# Reshaping a minibinder for a GNAT acetyltransferase

The surface this binder covers is a patchwork of helices, strands and loops on a GNAT family acetyltransferase from Abiotrophia, with aromatic side chains lying among polar groups and exposed backbone.

Target sequence: MKAIGTQSLITEDLILRRFELSDAPAMFSNWAGRPDNVTYLTWPAHADLSVTQATLERWVAAYQDGDTFKWAITLKSQPDQVIGDISGVGYDPATNSITIGYVLGRDYWGKGYMTQALIAVSRFFLQEADINRLRATHDTANPGSGRVMQKAGFHFEGILRQAGCNNQGIVDSAYYSLLKSDL

Starting minibinder, 72 residues: MSEPLRRLLDLLRRLQRSPNAAIRHAADFYMRLVDEYRRTGGGGRFGYFSDDDAFYAAQRAMFLRQIDRIRR

This is the structural model for those sequences.
């Protein structure tokens, strides 16, 4: 892994950039404060804007570290309005692998945005950051996440029974991967 | 130790000794989740969630729902 940190990425419709403290209102309103948007995530919806502000303070501070890989998803047409996030976490040096997690605001679903973001971040990790293997998982009750992974070229590996946890409890997880050699 | 964390840990520790294997496994799973959250300060997969007591209360609620599903 090259510790090059979060680098701005551009897709057909998106700018993927670092979070800024001023992103808190849009983050809160578009996904983090909406219980129906965090159903399959591992943290409860933010009760108020101050929770989002405190979270962003930690995210912004973390960018000092070259191991921080966390992108705000924005539209090229509205680059100041964040609509979701995508990140790399859980680097495993034994296999040179990283896990990708993401969330998109519900009002922005069905337009191919998360697929664009996942492809761009995957190519960044495998081609720019010298990562060999990407991991992505989703609750089997959330098939839309699996569709995004398939469209981004990820390979299905199987279902691990009772291996995940989210706001629905202990869940079955579908596992996907992408190798540098798949590109 | 906050009251939400104390209530959660007391519940998990009790049910880690349940005669029901599925309940013990669920209690162990949530104990590891809480340990990870505390160790990371809500970082990593928890997204730097900043309201710890809300997190503990949410996990207690989800664990109780899991127990209800097992007992049905």
């Amino acid at each position: 892994m090259k510790a090059i940190g979060t680098q701005s990425l551009i897709t057909e419709d998106l700018i993927l950039r670092r979070f800024e403290l001023s992103d808190a209102p849009a983050m809160f309103s578009n996904w983090a404060g909406r219980p129906d948007n965090v159903t399959y995530l591992t943290w409860p919806a933010h009760a108020d804007l101050s929770v989002t502000q405190a979270t962003l303070e930690r995210w912004v501070a973390a960018y000092q570290d070259g191991d921080t890989f966390k992108w705000a998803i924005t539209l090229k047409s509205q680059p100041d309005q964040v609509i979701g996030d995508i990140s790399g976490v859980g680097y495993d040096p034994a296999t040179n692998s990283i896990t990708i997690g993401y969330v998109l605001g519900r009002d922005y679903w069905g337009k191919g945005y998360m697929t664009q973001a996942l492809i761009a971040v995957s190519r960044f990790f495998l081609q720019e950051a010298d990562i060999n293997r990407l991991r992505a998982t989703h609750d089997t009750a959330n098939p839309g996440s699996g569709r995004v992974m398939q469209k981004a070229g990820f390979h299905f590996e199987g279902i691990l029974r009772q291996a995940g946890c989210n706001n629905q409890g202990i869940v079955d997880s579908a596992y996907y991967s992408l190798l540098k050699s798949d590109l | 130790m906050s009251e939400p964390l104390r209530r959660l840990l007391d519940l998990l520790r009790r049910l880690q000794r349940s005669p029901n294997a599925a309940i013990r496994h669920a209690a162990d799973f949530y104990m590891r989740l809480v340990d990870e959250y505390r160790r990371t300060g809500g970082g990593g997969r928890f997204g730097y969630f900043s309201d710890d007591d809300a997190f503990y209360a949410a996990q207690r609620a989800m664990f109780l729902r899991q127990i209800d599903r097992i007992r049905r």

All structures and binding effects here are computed predictions, not laboratory measurements. Each mutant is compared with the parent sequence, the best design up to that point. Residues belong to the binder unless identified as the target's.

## 1. Tyr48Ser and Gln66Ile

What happens with serine at loop position 48 and isoleucine at position 66 in helix 3? The modelled interaction gets weaker. In the parent sequence, Tyr48 lies against target Arg58 and Trp59 and makes a backbone hydrogen bond to target Thr55, while Gln66 only grazes the surface. Losing the ring may matter, but the mutant cannot be placed reliably, and either mutation could be responsible.

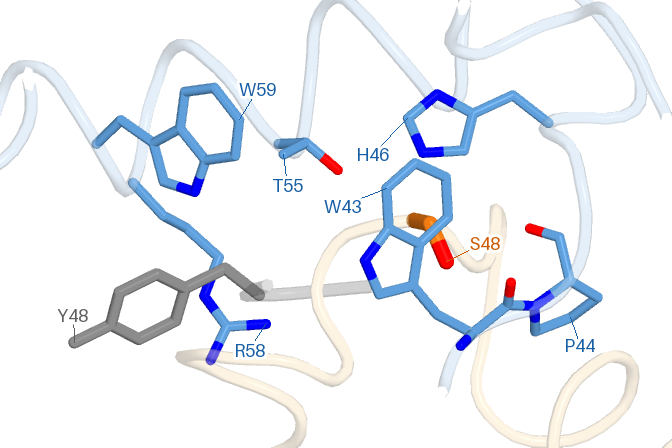
Tyr48Ser overlaid on the parent's pose near target Thr55, Arg58 and Trp59, with the old side chain gray, the new one orange and target residues blue. These views use one predicted model apiece and draw its polar contacts as dashes; the text counts only contacts that most of the models share.

## 2. Ala26Leu and Ser50Ile

How do larger hydrophobic side chains fare in helix 2 and the loop? Predicted binding is about the same, so the parent sequence stays. Leu26 rests more fully on target Ile170. Ile50 still meets target Ala54 but lacks serine's hydrogen bond to the backbone of target Val51. Gains and losses may cancel.

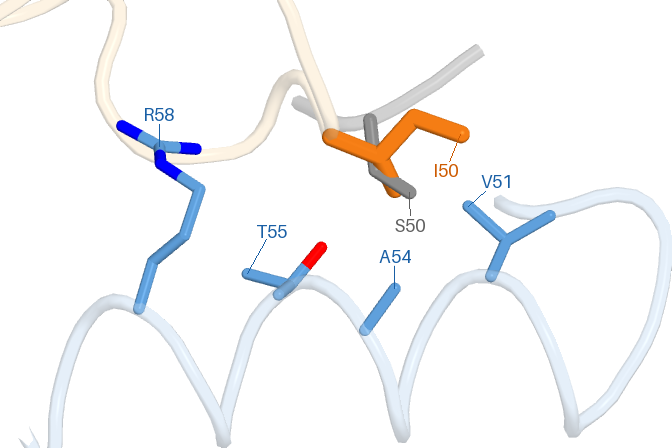
Ser50Ile beside target Val51 and Ala54.

## 3. Leu33Phe and Tyr48Glu

What about a new ring in helix 2 and an acid in the loop? The pair is predicted to impair binding. Leu33 only brushes target Cys165, whereas glutamate replaces a ring lying against target Trp59 and Arg58. A charge may suit that spot poorly, though no dependable structure emerges to separate the two effects.

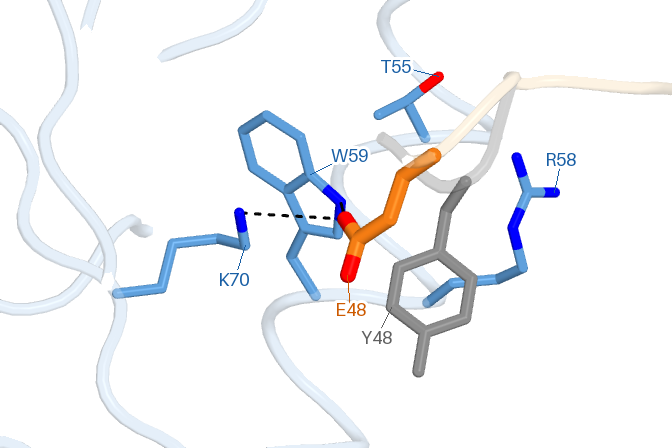
Tyr48Glu near target Arg58, Trp59 and Lys70.

## 4. Phe49Val

Can valine stand in for this loop phenylalanine? With it, the modelled interaction weakens. Phe49 nestles against target Trp43, Pro44 and His46, a patch that short, branched valine probably cannot span. Where the mutant would sit is uncertain.

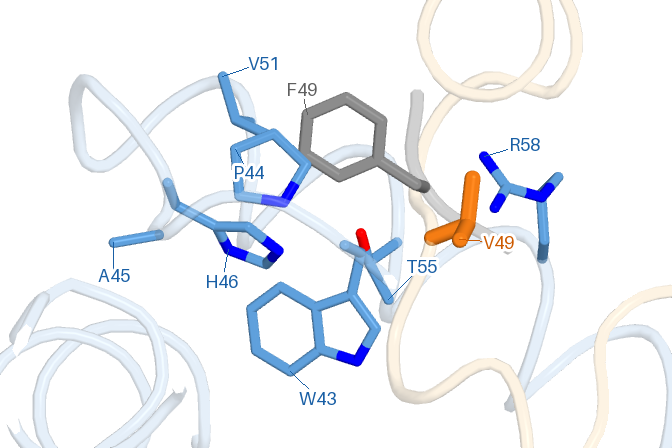
Phe49Val beside target Trp43, Pro44 and His46.

## 5. Ala58Tyr

What follows when an alanine in helix 3 becomes tyrosine? The modelled interaction gets much stronger, and this mutant becomes the parent sequence. Alanine reaches only target Pro44. Tyrosine also covers target Thr42 and Trp43 and hydrogen-bonds to target Asn167, suggesting that a ring with a polar tip fills unused space. Elsewhere, some contacts disappear, but Tyr48 gains target Met27, Trp31 and Trp43 as partners.

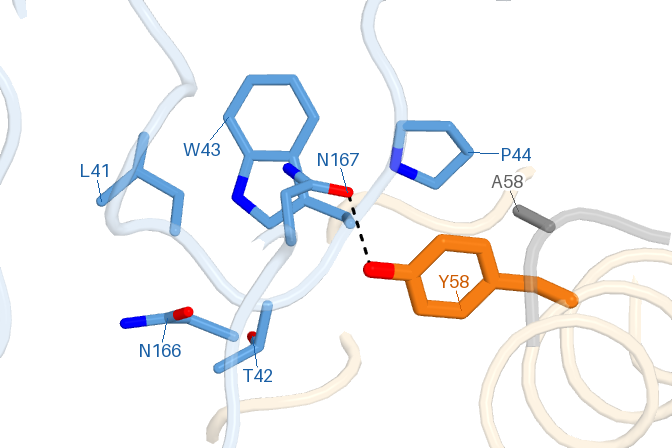
Ala58Tyr among target Thr42, Trp43, Pro44 and Asn167.

## 6. Phe29His

Does the kind of ring matter at this helix 2 position? Histidine is predicted to impair binding. Phe29 lies across target Ala163, Gly164, Cys165 and Ile170, and His29 loses the alanine and glycine contacts. The smaller, more polar ring seems to cover this strand less well.

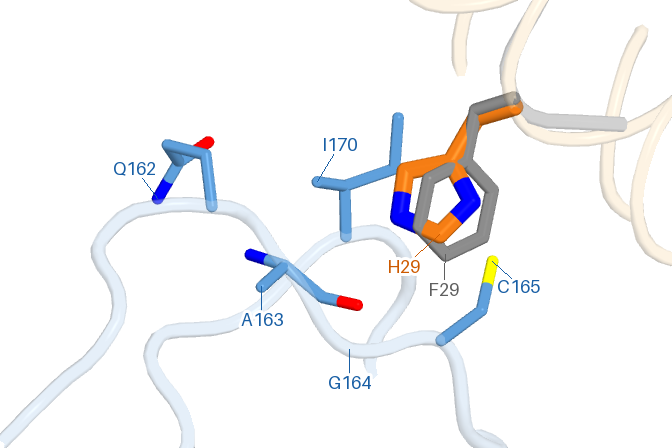
Phe29His against target Ala163, Gly164, Cys165 and Ile170.

## 7. Ala26Lys and Phe29Trp

And with tryptophan there, plus lysine one turn away? The modelled interaction becomes much weaker. Lys26 leans on target Ile170 and Trp29 hydrogen-bonds to the backbone of target Gln162, but position 29 loses target Ala163 and Tyr58 loses target Thr42. Extra bulk, or charge beside a nonpolar patch, might outweigh the new contacts.

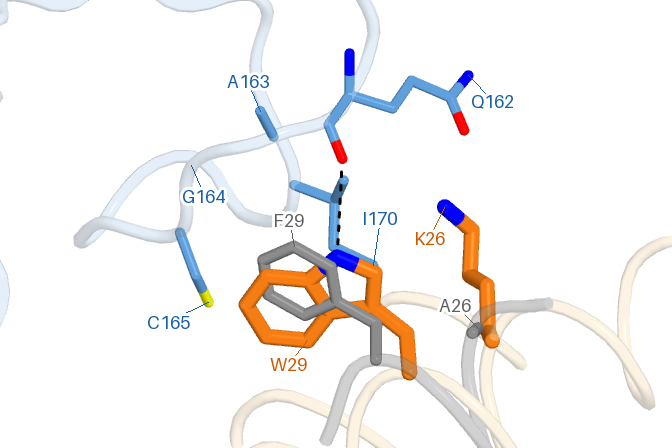
Phe29Trp and Ala26Lys near target Gln162, Ala163 and Ile170.

## 8. Gly47Ser and Tyr48Ala

What if neighbouring loop residues become serine and alanine? Predicted binding hardly changes, and neither mutation is kept. Ala48 gives up tyrosine's contacts with target Met27, Trp31, Trp59 and Asp85, though both positions retain their backbone hydrogen bonds. Ser47 adds a hydrogen bond to target Lys70, and Arg45 and Phe46 engage target Thr42. These gains may compensate, making the ring dispensable in this setting.

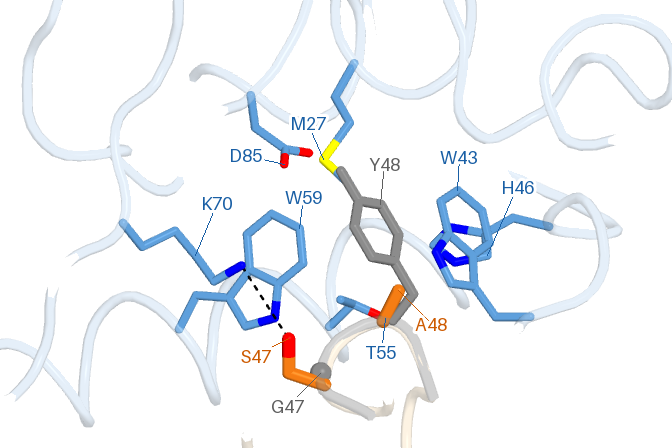
Tyr48Ala and Gly47Ser among target Trp43, Trp59, Lys70 and Asp85.

## 9. Asp51Tyr

How does the loop take tyrosine in place of aspartate? The mutation is predicted to impair binding severely. Asp51 only skims target Arg58, and the mutant has no trustworthy placement, so the contacts do not explain the loss.

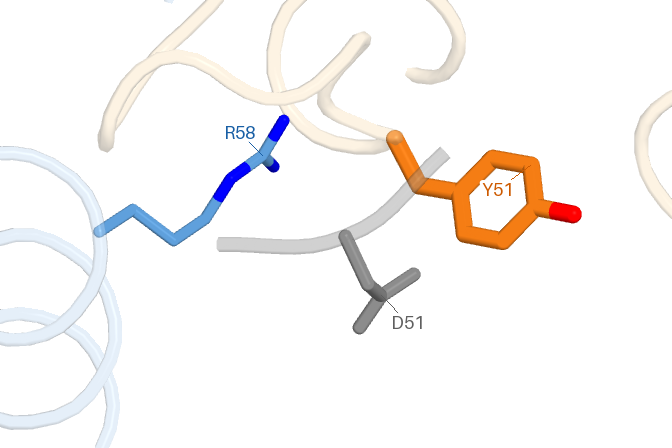
Asp51Tyr overlaid on the parent's pose near target Arg58.

## 10. Leu33Asn

What does a small polar side chain do here in helix 2? It strengthens the modelled interaction, and Asn33 joins Tyr58 in the parent sequence. Leucine presses against target Cys165, which asparagine scarcely reaches. Tyr30 now meets that cysteine, Tyr37 hydrogen-bonds to target Arg58, and Arg45 regains a backbone hydrogen bond to target Thr42. The benefit may therefore come indirectly, through how other residues settle.

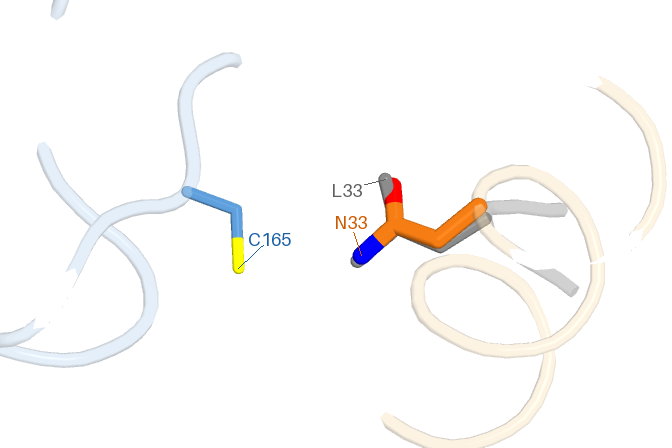
Leu33Asn beside target Cys165.

## 11. Gly42Glu and Asp52Ala

Can a negative charge move from helix 3 to the loop? Doing so is predicted to impair binding. Glu42 takes over Asp52's salt bridge to target Arg58, while Tyr30 loses target Cys165. The bridge's geometry or glycine's flexibility could matter, but the pair cannot tell us which.

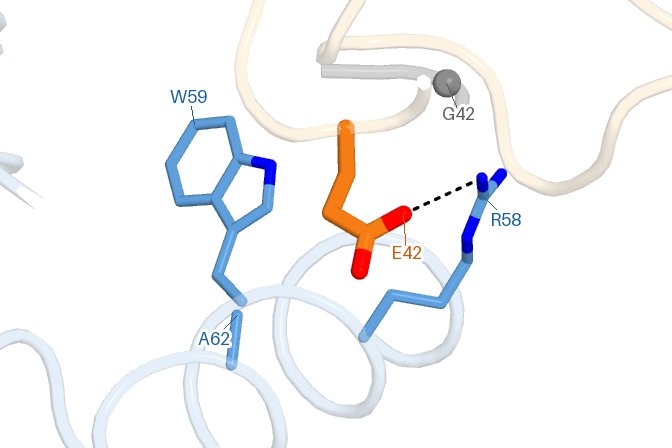
Gly42Glu near target Arg58, Trp59 and Ala62.

## 12. Arg69His

What does histidine do near the end of helix 3? The modelled interaction stays about level, and the parent sequence stands. Arg69 hydrogen-bonds to the backbone of target Gln168, while His69 finds no lasting partner, suggesting that this bond contributes little.

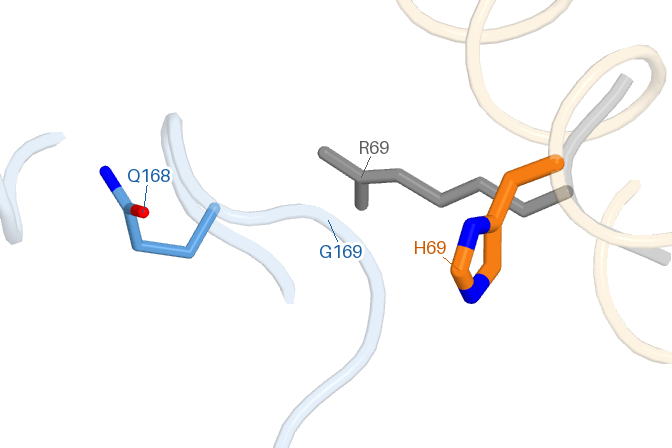
Arg69His near target Gln168 and Gly169.

## 13. Arg69Asp

Does reversing the charge there make a difference? Predicted binding is again essentially unchanged, and arginine stays. Aspartate also loses the bond to target Gln168, so the position appears tolerant of either charge.

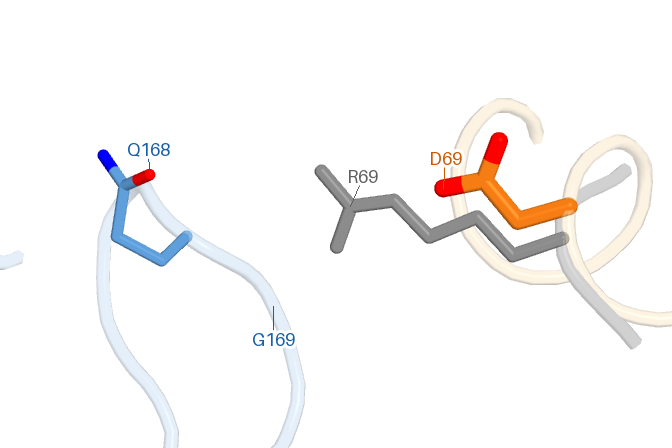
Arg69Asp near target Gln168 and Gly169.

## 14. Asn33Gln

What if the amide at position 33 extends one carbon farther? The modelled interaction gets weaker. Both amides make only glancing contact with target Cys165, but with glutamine, Tyr37 loses its hydrogen bond to target Arg58. Asparagine's advantage thus seems to involve size or shape, not polarity alone.

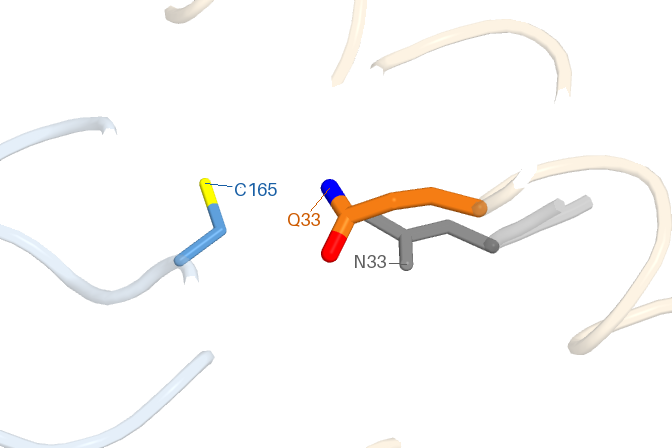
Asn33Gln beside target Cys165.

## 15. Phe29Met and Ser50Pro

How do methionine in helix 2 and proline in the loop fare together? They are predicted to improve binding, and both enter the parent sequence. Met29 keeps target Ala163, Gly164 and Ile170 but leaves target Cys165, while Pro50 meets target Val51 as serine does. His25 gains packing against target Ile170, and Tyr48 against target Trp31. Flexible methionine may fit the strand better, or proline may steady the loop; neither is tested alone.

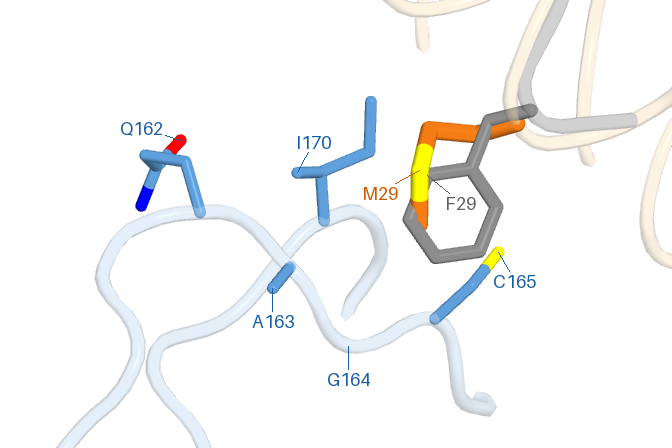
Phe29Met against target Ala163, Gly164, Cys165 and Ile170.

## 16. His25Leu

What comes of replacing this helix 2 histidine with leucine? The modelled interaction holds roughly steady, and the mutation is not kept. Leucine loses histidine's hydrogen bond to the backbone of target Gln162 and its contact with target Ile170. Met29 picks up target Cys165, perhaps offsetting that.

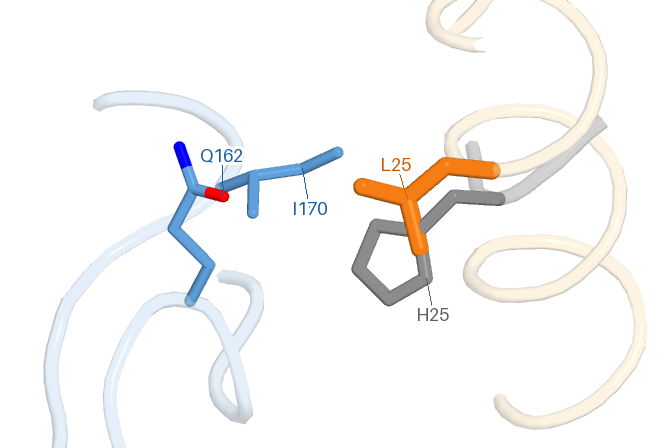
His25Leu near target Gln162 and Ile170.

## What this target wants

The best design carries Phe29Met, Leu33Asn, Ser50Pro and Ala58Tyr. Its predicted binding is far better than the starting design's, and its interface is modelled with confidence.

Final sequence: MSEPLRRLLDLLRRLQRSPNAAIRHAADMYMRNVDEYRRTGGGGRFGYFPDDDAFYAYQRAMFLRQIDRIRR

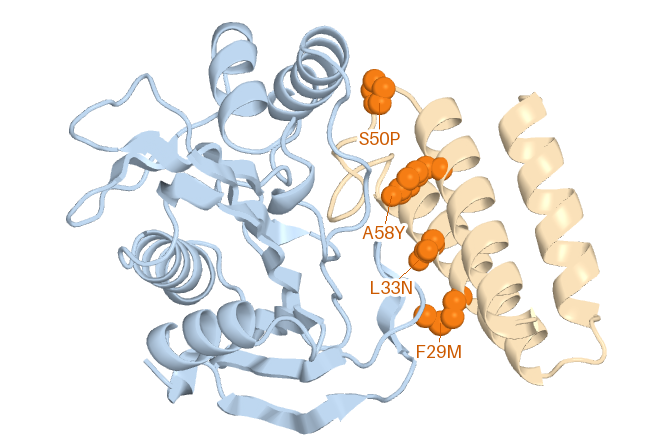
The final complex, with the target pale blue, the binder pale orange and side chains that differ from the start as orange spheres.

The predictions favor aromatic rings against target Trp43 and Pro44: phenylalanine at binder position 49 and, most clearly, tyrosine at 58, which also hydrogen-bonds to target Asn167. Tyr48 makes extensive contacts, although alanine is tolerated there alongside Ser47.

Over target Ala163, Gly164 and Ile170, they favor a moderately sized nonpolar residue at binder position 29, with methionine doing best when paired with Pro50. They also prefer short, polar asparagine at 33, and retaining Gly42 with the Asp52 salt bridge to target Arg58. Positions 25 and 69 appear more forgiving.

On the same predictions, avoid valine at 49, tyrosine at 51, histidine at 29, glutamine at 33 and Trp29 combined with Lys26. Serine and glutamate at 48 are also suspect, though each is seen only alongside another mutation.